Designing a minibinder against a bacterial glutaredoxin

Target, a bacterial glutaredoxin: MPPVVIYTTAWCPYCIRAKQLLQRKGVDFQEIACDGKPELRAELARKAGSTTVPQIWIGETHVGGCDDLHALERAGKLDALLSA

Starting binder: MEEEKREVREFIREYRRLAASPEYSPYDKEILRHRIAFLEDIVREDYESKEELIEDLEIVALGLYAAYKEGDDPALFRRLYRKFSRFLNRVKQ

The two are predicted to dock like this:
């Protein structure tokens, strides 16, 4: 099973919603909390091309944010990616 | 669920006034703007059940509690959390 990483802030509602979907899938994801840590936001700019949260990786695949994760689920593609 | 959405619009108006105030830090205003955006999504969503609406309202409450812990003005977010929680409790019964 590929590693799942999500960059978040605690107060962000889209981060909360994204984590809830991953939790419903039974995923043991690694959360990188960016609260009060501007260096982590700079890291996102380099890795994702965006400082916005959430940002989600499944294995080597940069999924994007909350809307991108849910779009994969609606298309029936999220389970396959999680199982790869 | 139009009654609940009418109340959500009142929260949006309140949060917009707060986000426009010179009283609050840029960080706290960013927190408020994310709340506003999510609440606007709730108003636009065509929910299939009241339980789905409640799940999103719970996300709002969770975010306000986190803002109370992480924001520059904890008293602001404590007030907002308590007010929103009273609304959420009414929606839940």
């Amino acid at each position: 099973m590929p590693p799942v990483v999500i960059y978040t802030t605690a107060w962000c509602p889209y981060c909360i919603r994204a984590k809830q979907l991953l939790q419903r899938k039974g995923v043991d994801f690694q959360e990188i909390a960016c609260d009060g840590k501007p260096e982590l936001r700079a890291e996102l700019a380099r890795k994702a091309g965006s400082t916005t949260v959430p940002q989600i990786w499944i294995g080597e695949t940069h999924v994007g944010g909350c809307d991108d994760l849910h779009a994969l689920e609606r298309a029936g593609k999220l389970d396959a990616l999680l199982s790869a | 669920m139009e009654e609940e959405k009418r109340e959500v619009r009142e929260f949006i108006r309140e949060y917009r006034r707060l986000a426009a105030s010179p009283e609050y830090s840029p960080y706290d205003k960013e927190i408020l703007r994310h709340r506003i955006a999510f609440l606007e999504d709730i108003v636009r969503e065509d929910y299939e059940s009241k339980e789905e609406l409640i799940e999103d309202l719970e996300i709002v409450a969770l975010g306000l509690y986190a803002a109370y812990k992480e924001g520059d003005d904890p008293a602001l977010f404590r007030r907002l959390y308590r007010k929103f929680s009273r609304f959420l409790n009414r929606v839940k019964q």

None of these binders has been made or tested, so every structure and binding effect is a computed prediction.

Q: What happens if the binder takes Y to V at position 27, H to I at position 34 and D to W at position 56?

A: Predicted affinity is lower. In the parent, here the starting design, Y27 and H34 on helix 2 lie against the target's W11, with Y27 also hydrogen bonding to it. D56 on helix 3 forms a salt bridge with target R17. The replacements cannot keep those bonds, and the variant has no reliable placement.

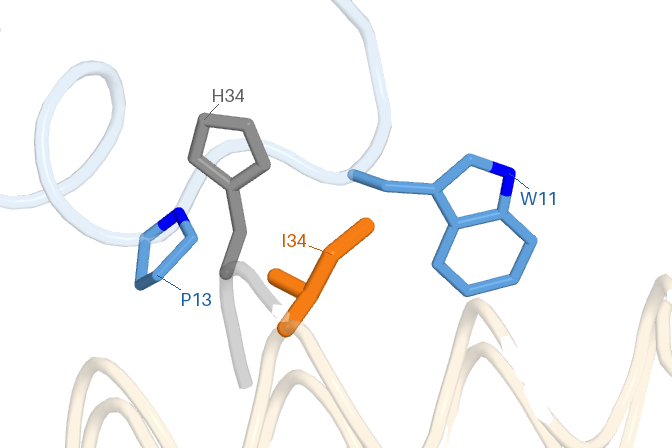
H to I at binder position 34 near target W11 and P13, with the old side chain gray, the new one orange and target residues blue. Dashes in these pictures mark polar contacts in a single prediction; the description keeps to bonds found in a majority of the models.

Q: What about E to M at position 30, F to Y at position 38 and A to V at position 66?

A: These mutations are predicted to impair binding greatly. The parent's E30 touches target W11, F38 rests against target P13, Y14 and R17, and A66 meets target A10 and W11. An added hydroxyl or branch might crowd these spots, but the modelled complex is too uncertain to tell.

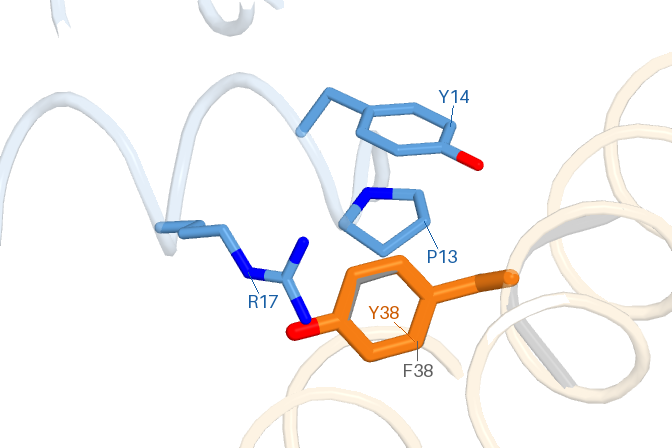
F to Y at position 38, overlaid on the parent's pose, with target P13, Y14 and R17.

Q: How does the binder fare with R to I at position 35, D to W at position 56 and G to D at position 63?

A: It is far inferior by the score, with no dependable pose. It gives up R35's hydrogen bond to the target's W11 backbone and D56's salt bridge. It also puts a charge where G63 skimmed the target's nonpolar W11 and I16, which could be costly.

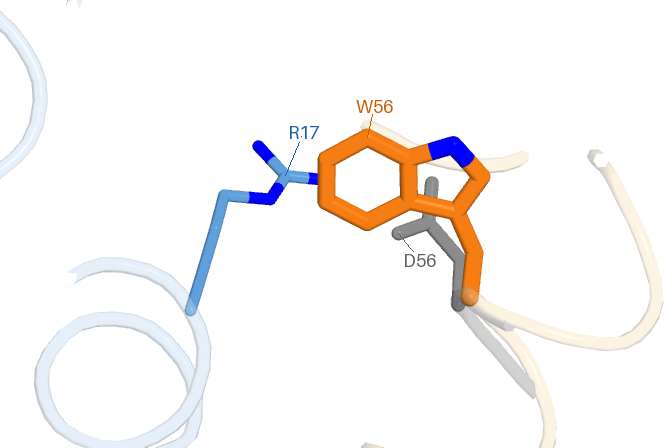
D to W at position 56, overlaid on the parent's pose, with target R17.

Q: And with D to G at position 41, A to I at position 66 and A to M at position 67?

A: Predicted affinity is much lower, and the placement becomes uncertain. Glycine cannot reproduce the side-chain hydrogen bond from binder D41 to target Y14, and it tends to destabilize helices. Both alanines sit near target W11, where larger residues may not fit.

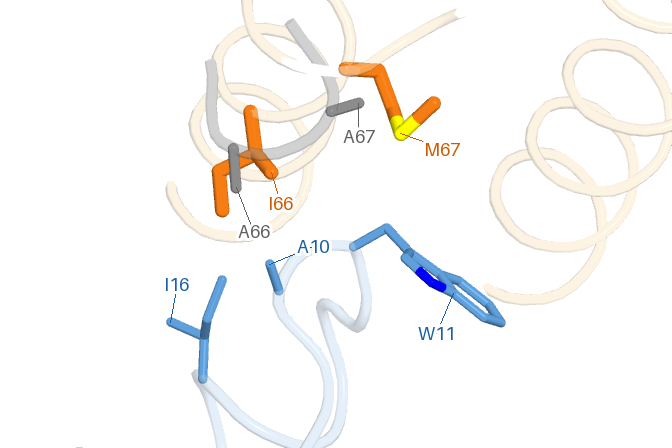
A to I at position 66 and A to M at position 67, with target A10, W11 and I16.

Q: What does F to V at position 38 do alone?

A: It is predicted to impair binding severely. The phenyl ring spans target P13, Y14 and R17, and without it no convincing complex emerges. Valine is also hydrophobic, so the ring's size and flat shape probably matter.

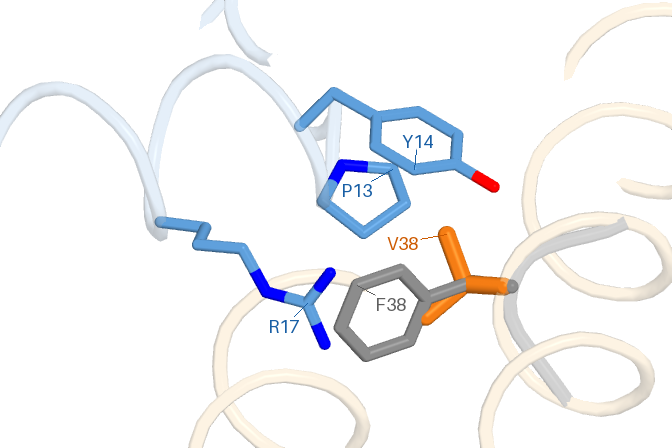
F to V at position 38, overlaid on the parent's pose, with target P13, Y14 and R17.

Q: What comes of L to I at position 62, A to V at position 66 and E to L at position 70?

A: The variant is far inferior by the score and cannot be placed reliably. The parent's L62 contacts target I16, while E70 sits near the like charge of target D35. Removing that repulsion should help, but isoleucine and valine branch close to the backbone and may fit helix 3 poorly.

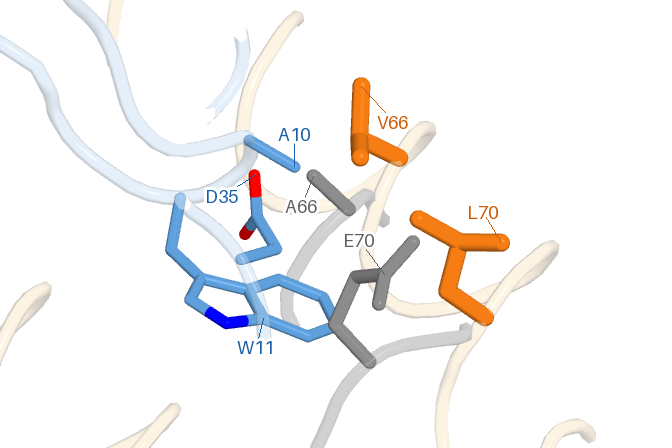
A to V at position 66 and E to L at position 70, with target A10, W11 and D35.

Q: Does R to K at position 16 matter?

A: Predicted affinity is about the same, and the parent stays. This helix 1 position keeps its positive charge, and neither side chain makes lasting contact with the target.

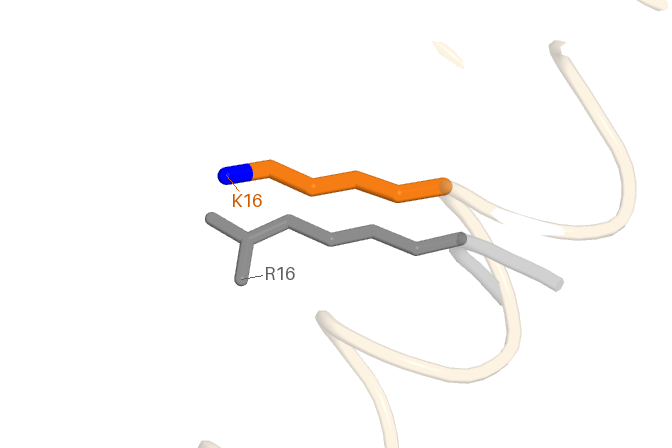
R to K at position 16, with no target residue near enough to draw.

Q: What follows from R to D at position 35, F to I at position 38 and D to Y at position 41?

A: The set is predicted to impair binding heavily, and the pose is unresolved. These helix 2 positions served target W11, P13, Y14 and R17. Losing the F38 ring might be enough, given the valine trial, though the other mutations also disturb hydrogen bonds.

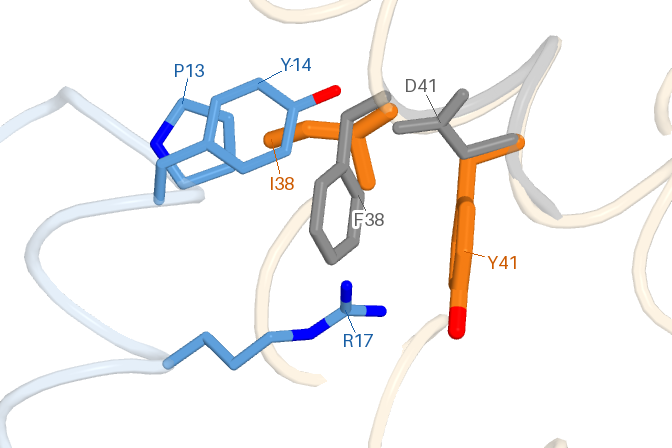
F to I at position 38 and D to Y at position 41, overlaid on the parent's pose, with target P13, Y14 and R17.

Q: How about E to I at position 30, I to G at position 31 and L to I at position 62?

A: Predicted affinity is far lower. Binder E30 and I31 both line target W11, so glycine presumably leaves a gap beside its ring, while L62's contact with target I16 may be reshaped. Without a trustworthy pose, the cause stays open.

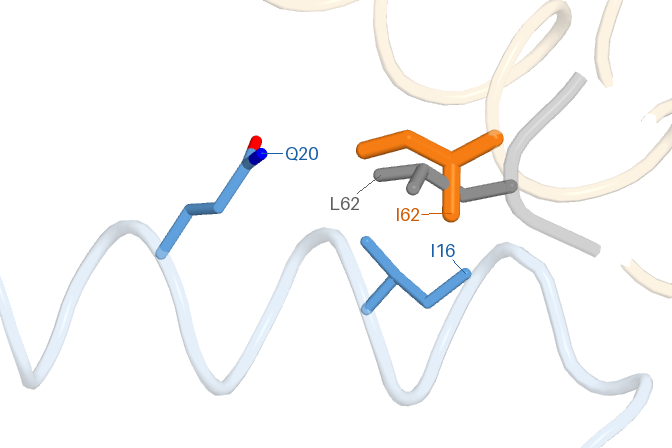
L to I at position 62, with target I16 and Q20.

Q: What is the effect of H to S at position 34, A to G at position 66 and E to M at position 70?

A: Together they are predicted to improve binding greatly, and this variant becomes the parent. S34 still touches target W11, G66 only grazes target A10 and W11, and neutral M70 lies against target D35. Relieved repulsion and more room around W11 are plausible reasons, but the contributions cannot be separated.

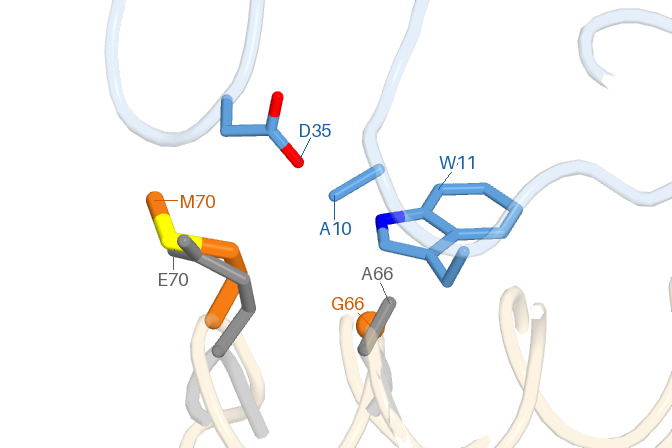
E to M at position 70 and A to G at position 66, with target A10, W11 and D35.

Q: What about S to N at position 34, F to K at position 38 and G to W at position 66?

A: This variant is far inferior by the score, with no credible placement. A flexible, charged lysine replaces the ring that covered target P13, Y14 and R17. The larger residues at 34 and 66 may also crowd target W11.

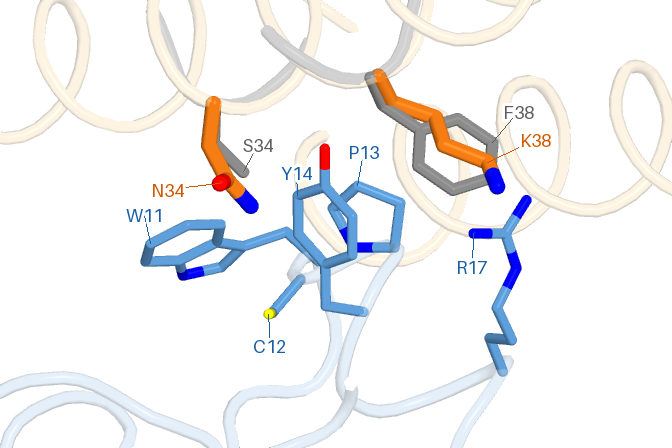
F to K at position 38 and S to N at position 34, overlaid on the parent's pose, with target W11, C12, P13, Y14 and R17.

Q: How do A to S at position 37, S to L at position 49 and G to S at position 63 fare?

A: Predicted affinity is higher, so they carry into the new parent. Where A37 just brushed target Y14, S37 makes both side-chain and backbone-mediated hydrogen bonds to it. S63 now meets target P13, while binder R35 shifts its packing from P13 to W11. Position 49, in a loop, stays out of steady contact, so the small polar serines are the likelier contributors.

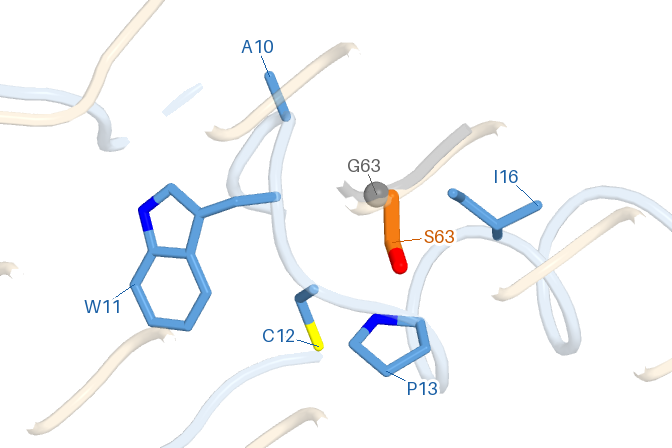
G to S at position 63, with target A10, W11, C12, P13 and I16.

Q: What does R to L at position 35 do?

A: It is predicted to improve binding substantially, and this becomes the parent. R35 lay against target W11 and hydrogen bonded to its backbone, whereas L35 only skims target P13. Binder S63 now makes the bond to that backbone, suggesting that a short serine does the job better than a long, charged arginine. The earlier isoleucine and aspartate here came with other mutations and without S63.

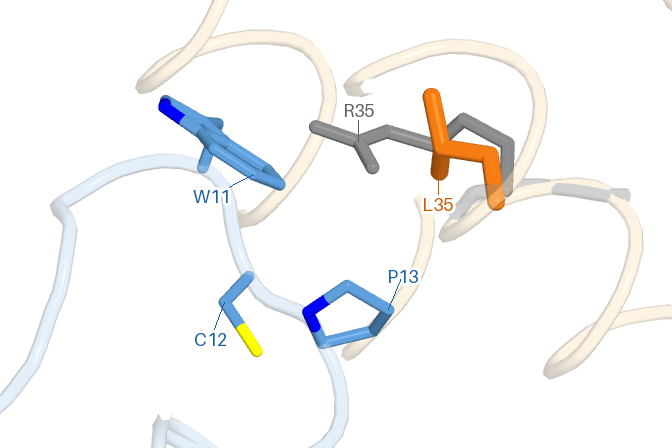
R to L at position 35, with target W11, C12 and P13.

Q: What happens with S to V at position 63, G to M at position 66 and M to R at position 70?

A: Predicted affinity is much lower. Valine has no hydroxyl to bond to the target's W11 backbone. Binder M66, R70 and A67 now press on W11, while E30 and S34 lose touch with it and E30 loses a salt bridge to target R41. Bulk on helix 3 seems to cost helix 2 its grip.

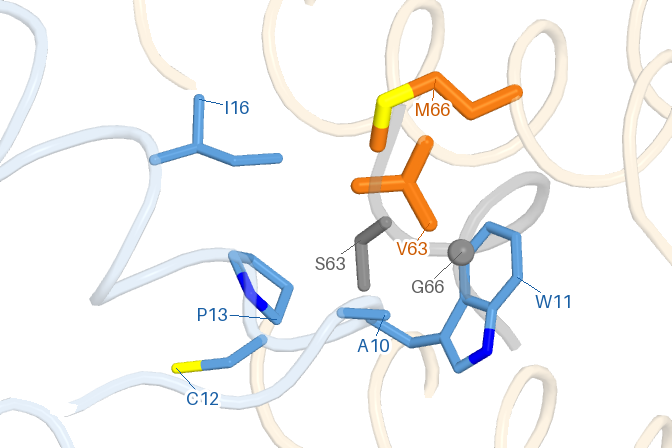
S to V at position 63 and G to M at position 66, with target A10, W11, C12, P13 and I16.

Q: And with I to L at position 31, S to M at position 63 and A to F at position 67?

A: The result is far inferior by the score, and the pose shifts. M63 keeps contact with target P13 but forfeits the hydrogen bond. F67 reaches target W11, while binder Y27, E30 and L31 come away from it. A new salt bridge from binder E55 to target R24 apparently cannot compensate.

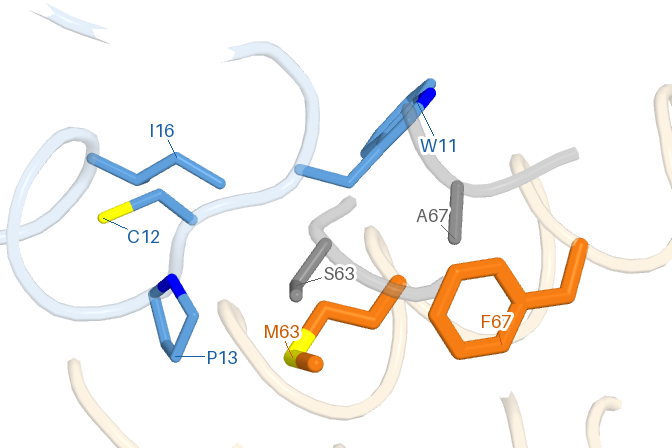
S to M at position 63 and A to F at position 67, with target W11, C12, P13 and I16.

Q: Does S to D at position 37 change things?

A: Predicted affinity is essentially level, so S37 stays. Aspartate keeps only the backbone-mediated hydrogen bond to target Y14, which suggests that serine's other contacts there are dispensable.

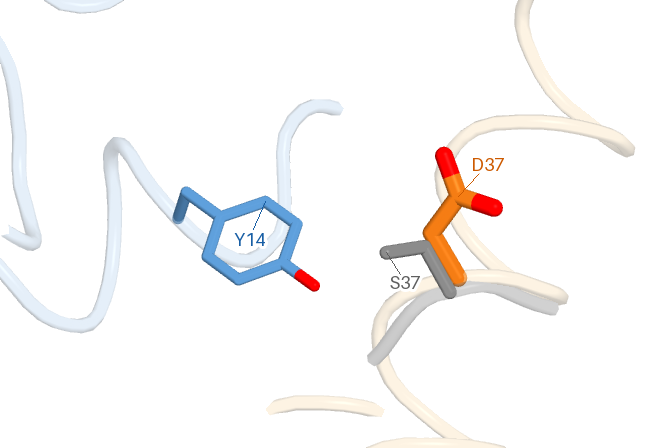
S to D at position 37, with target Y14.

Q: What about M to K at position 70?

A: It is about equal by the score, and M70 is kept. Lysine touches target A10 and D35 without forming a salt bridge, and binder S37 packs less against target Y14. A positive charge seems to offer no advantage over a neutral side chain here.

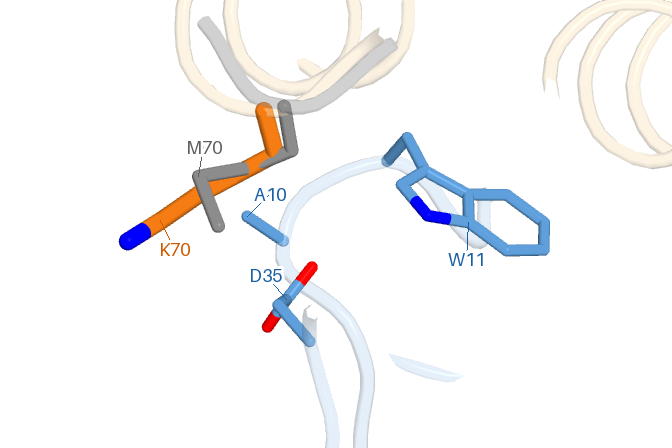
M to K at position 70, with target A10, W11 and D35.

Q: What does L to A at position 62 do?

A: Predicted binding hardly changes, and L62 remains. Leucine rests on target I16, while alanine only grazes A10 and I16, so this contact probably contributes little.

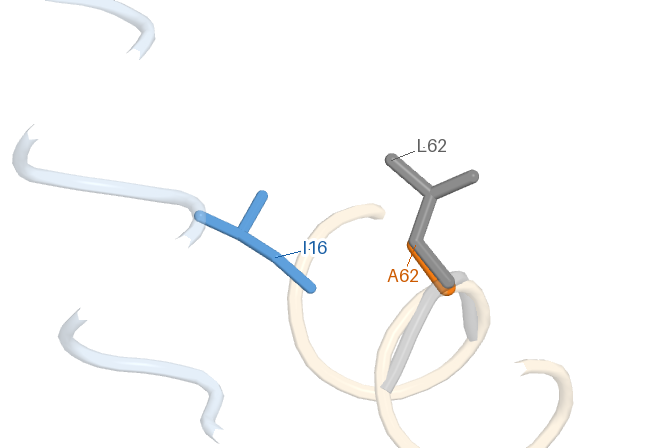
L to A at position 62, with target I16.

The best design carries S34, L35, S37, L49, S63, G66 and M70. Its predicted affinity is far higher than the starting binder's, and its interface is modelled with confidence.

Final binder: MEEEKREVREFIREYRRLAASPEYSPYDKEILRSLISFLEDIVREDYELKEELIEDLEIVALSLYGAYKMGDDPALFRRLYRKFSRFLNRVKQ

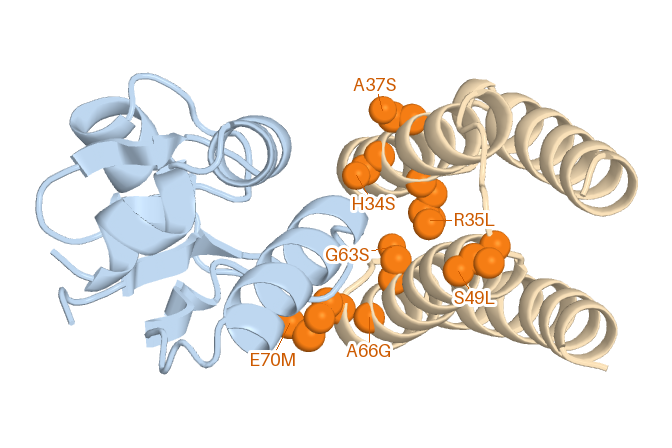
The final complex, target pale blue and binder pale orange, with side chains that differ from the start as orange spheres.

The predictions favor a binder that cradles the target's W11 with Y27, E30, I31 and S34, and bonds to its backbone through a small hydroxyl at 63. Alongside that serine, leucine is preferred to arginine at 35. Phenylalanine at 38 covers target P13, Y14 and R17, and hydrophobic I59 spans target P13, I16, R17 and Q20, though it was never varied. Polar S37 and D41 hydrogen bond to target Y14, while acidic D56 and E30 pair with target R17 and R41, respectively.

Positions 37 and 62 tolerate some change, and 70 accepts methionine or lysine. The predictions argue against losing the ring at 38 and, less firmly because those mutations came in groups, against bulk at 63, 66 and 67 or a negative charge facing target D35.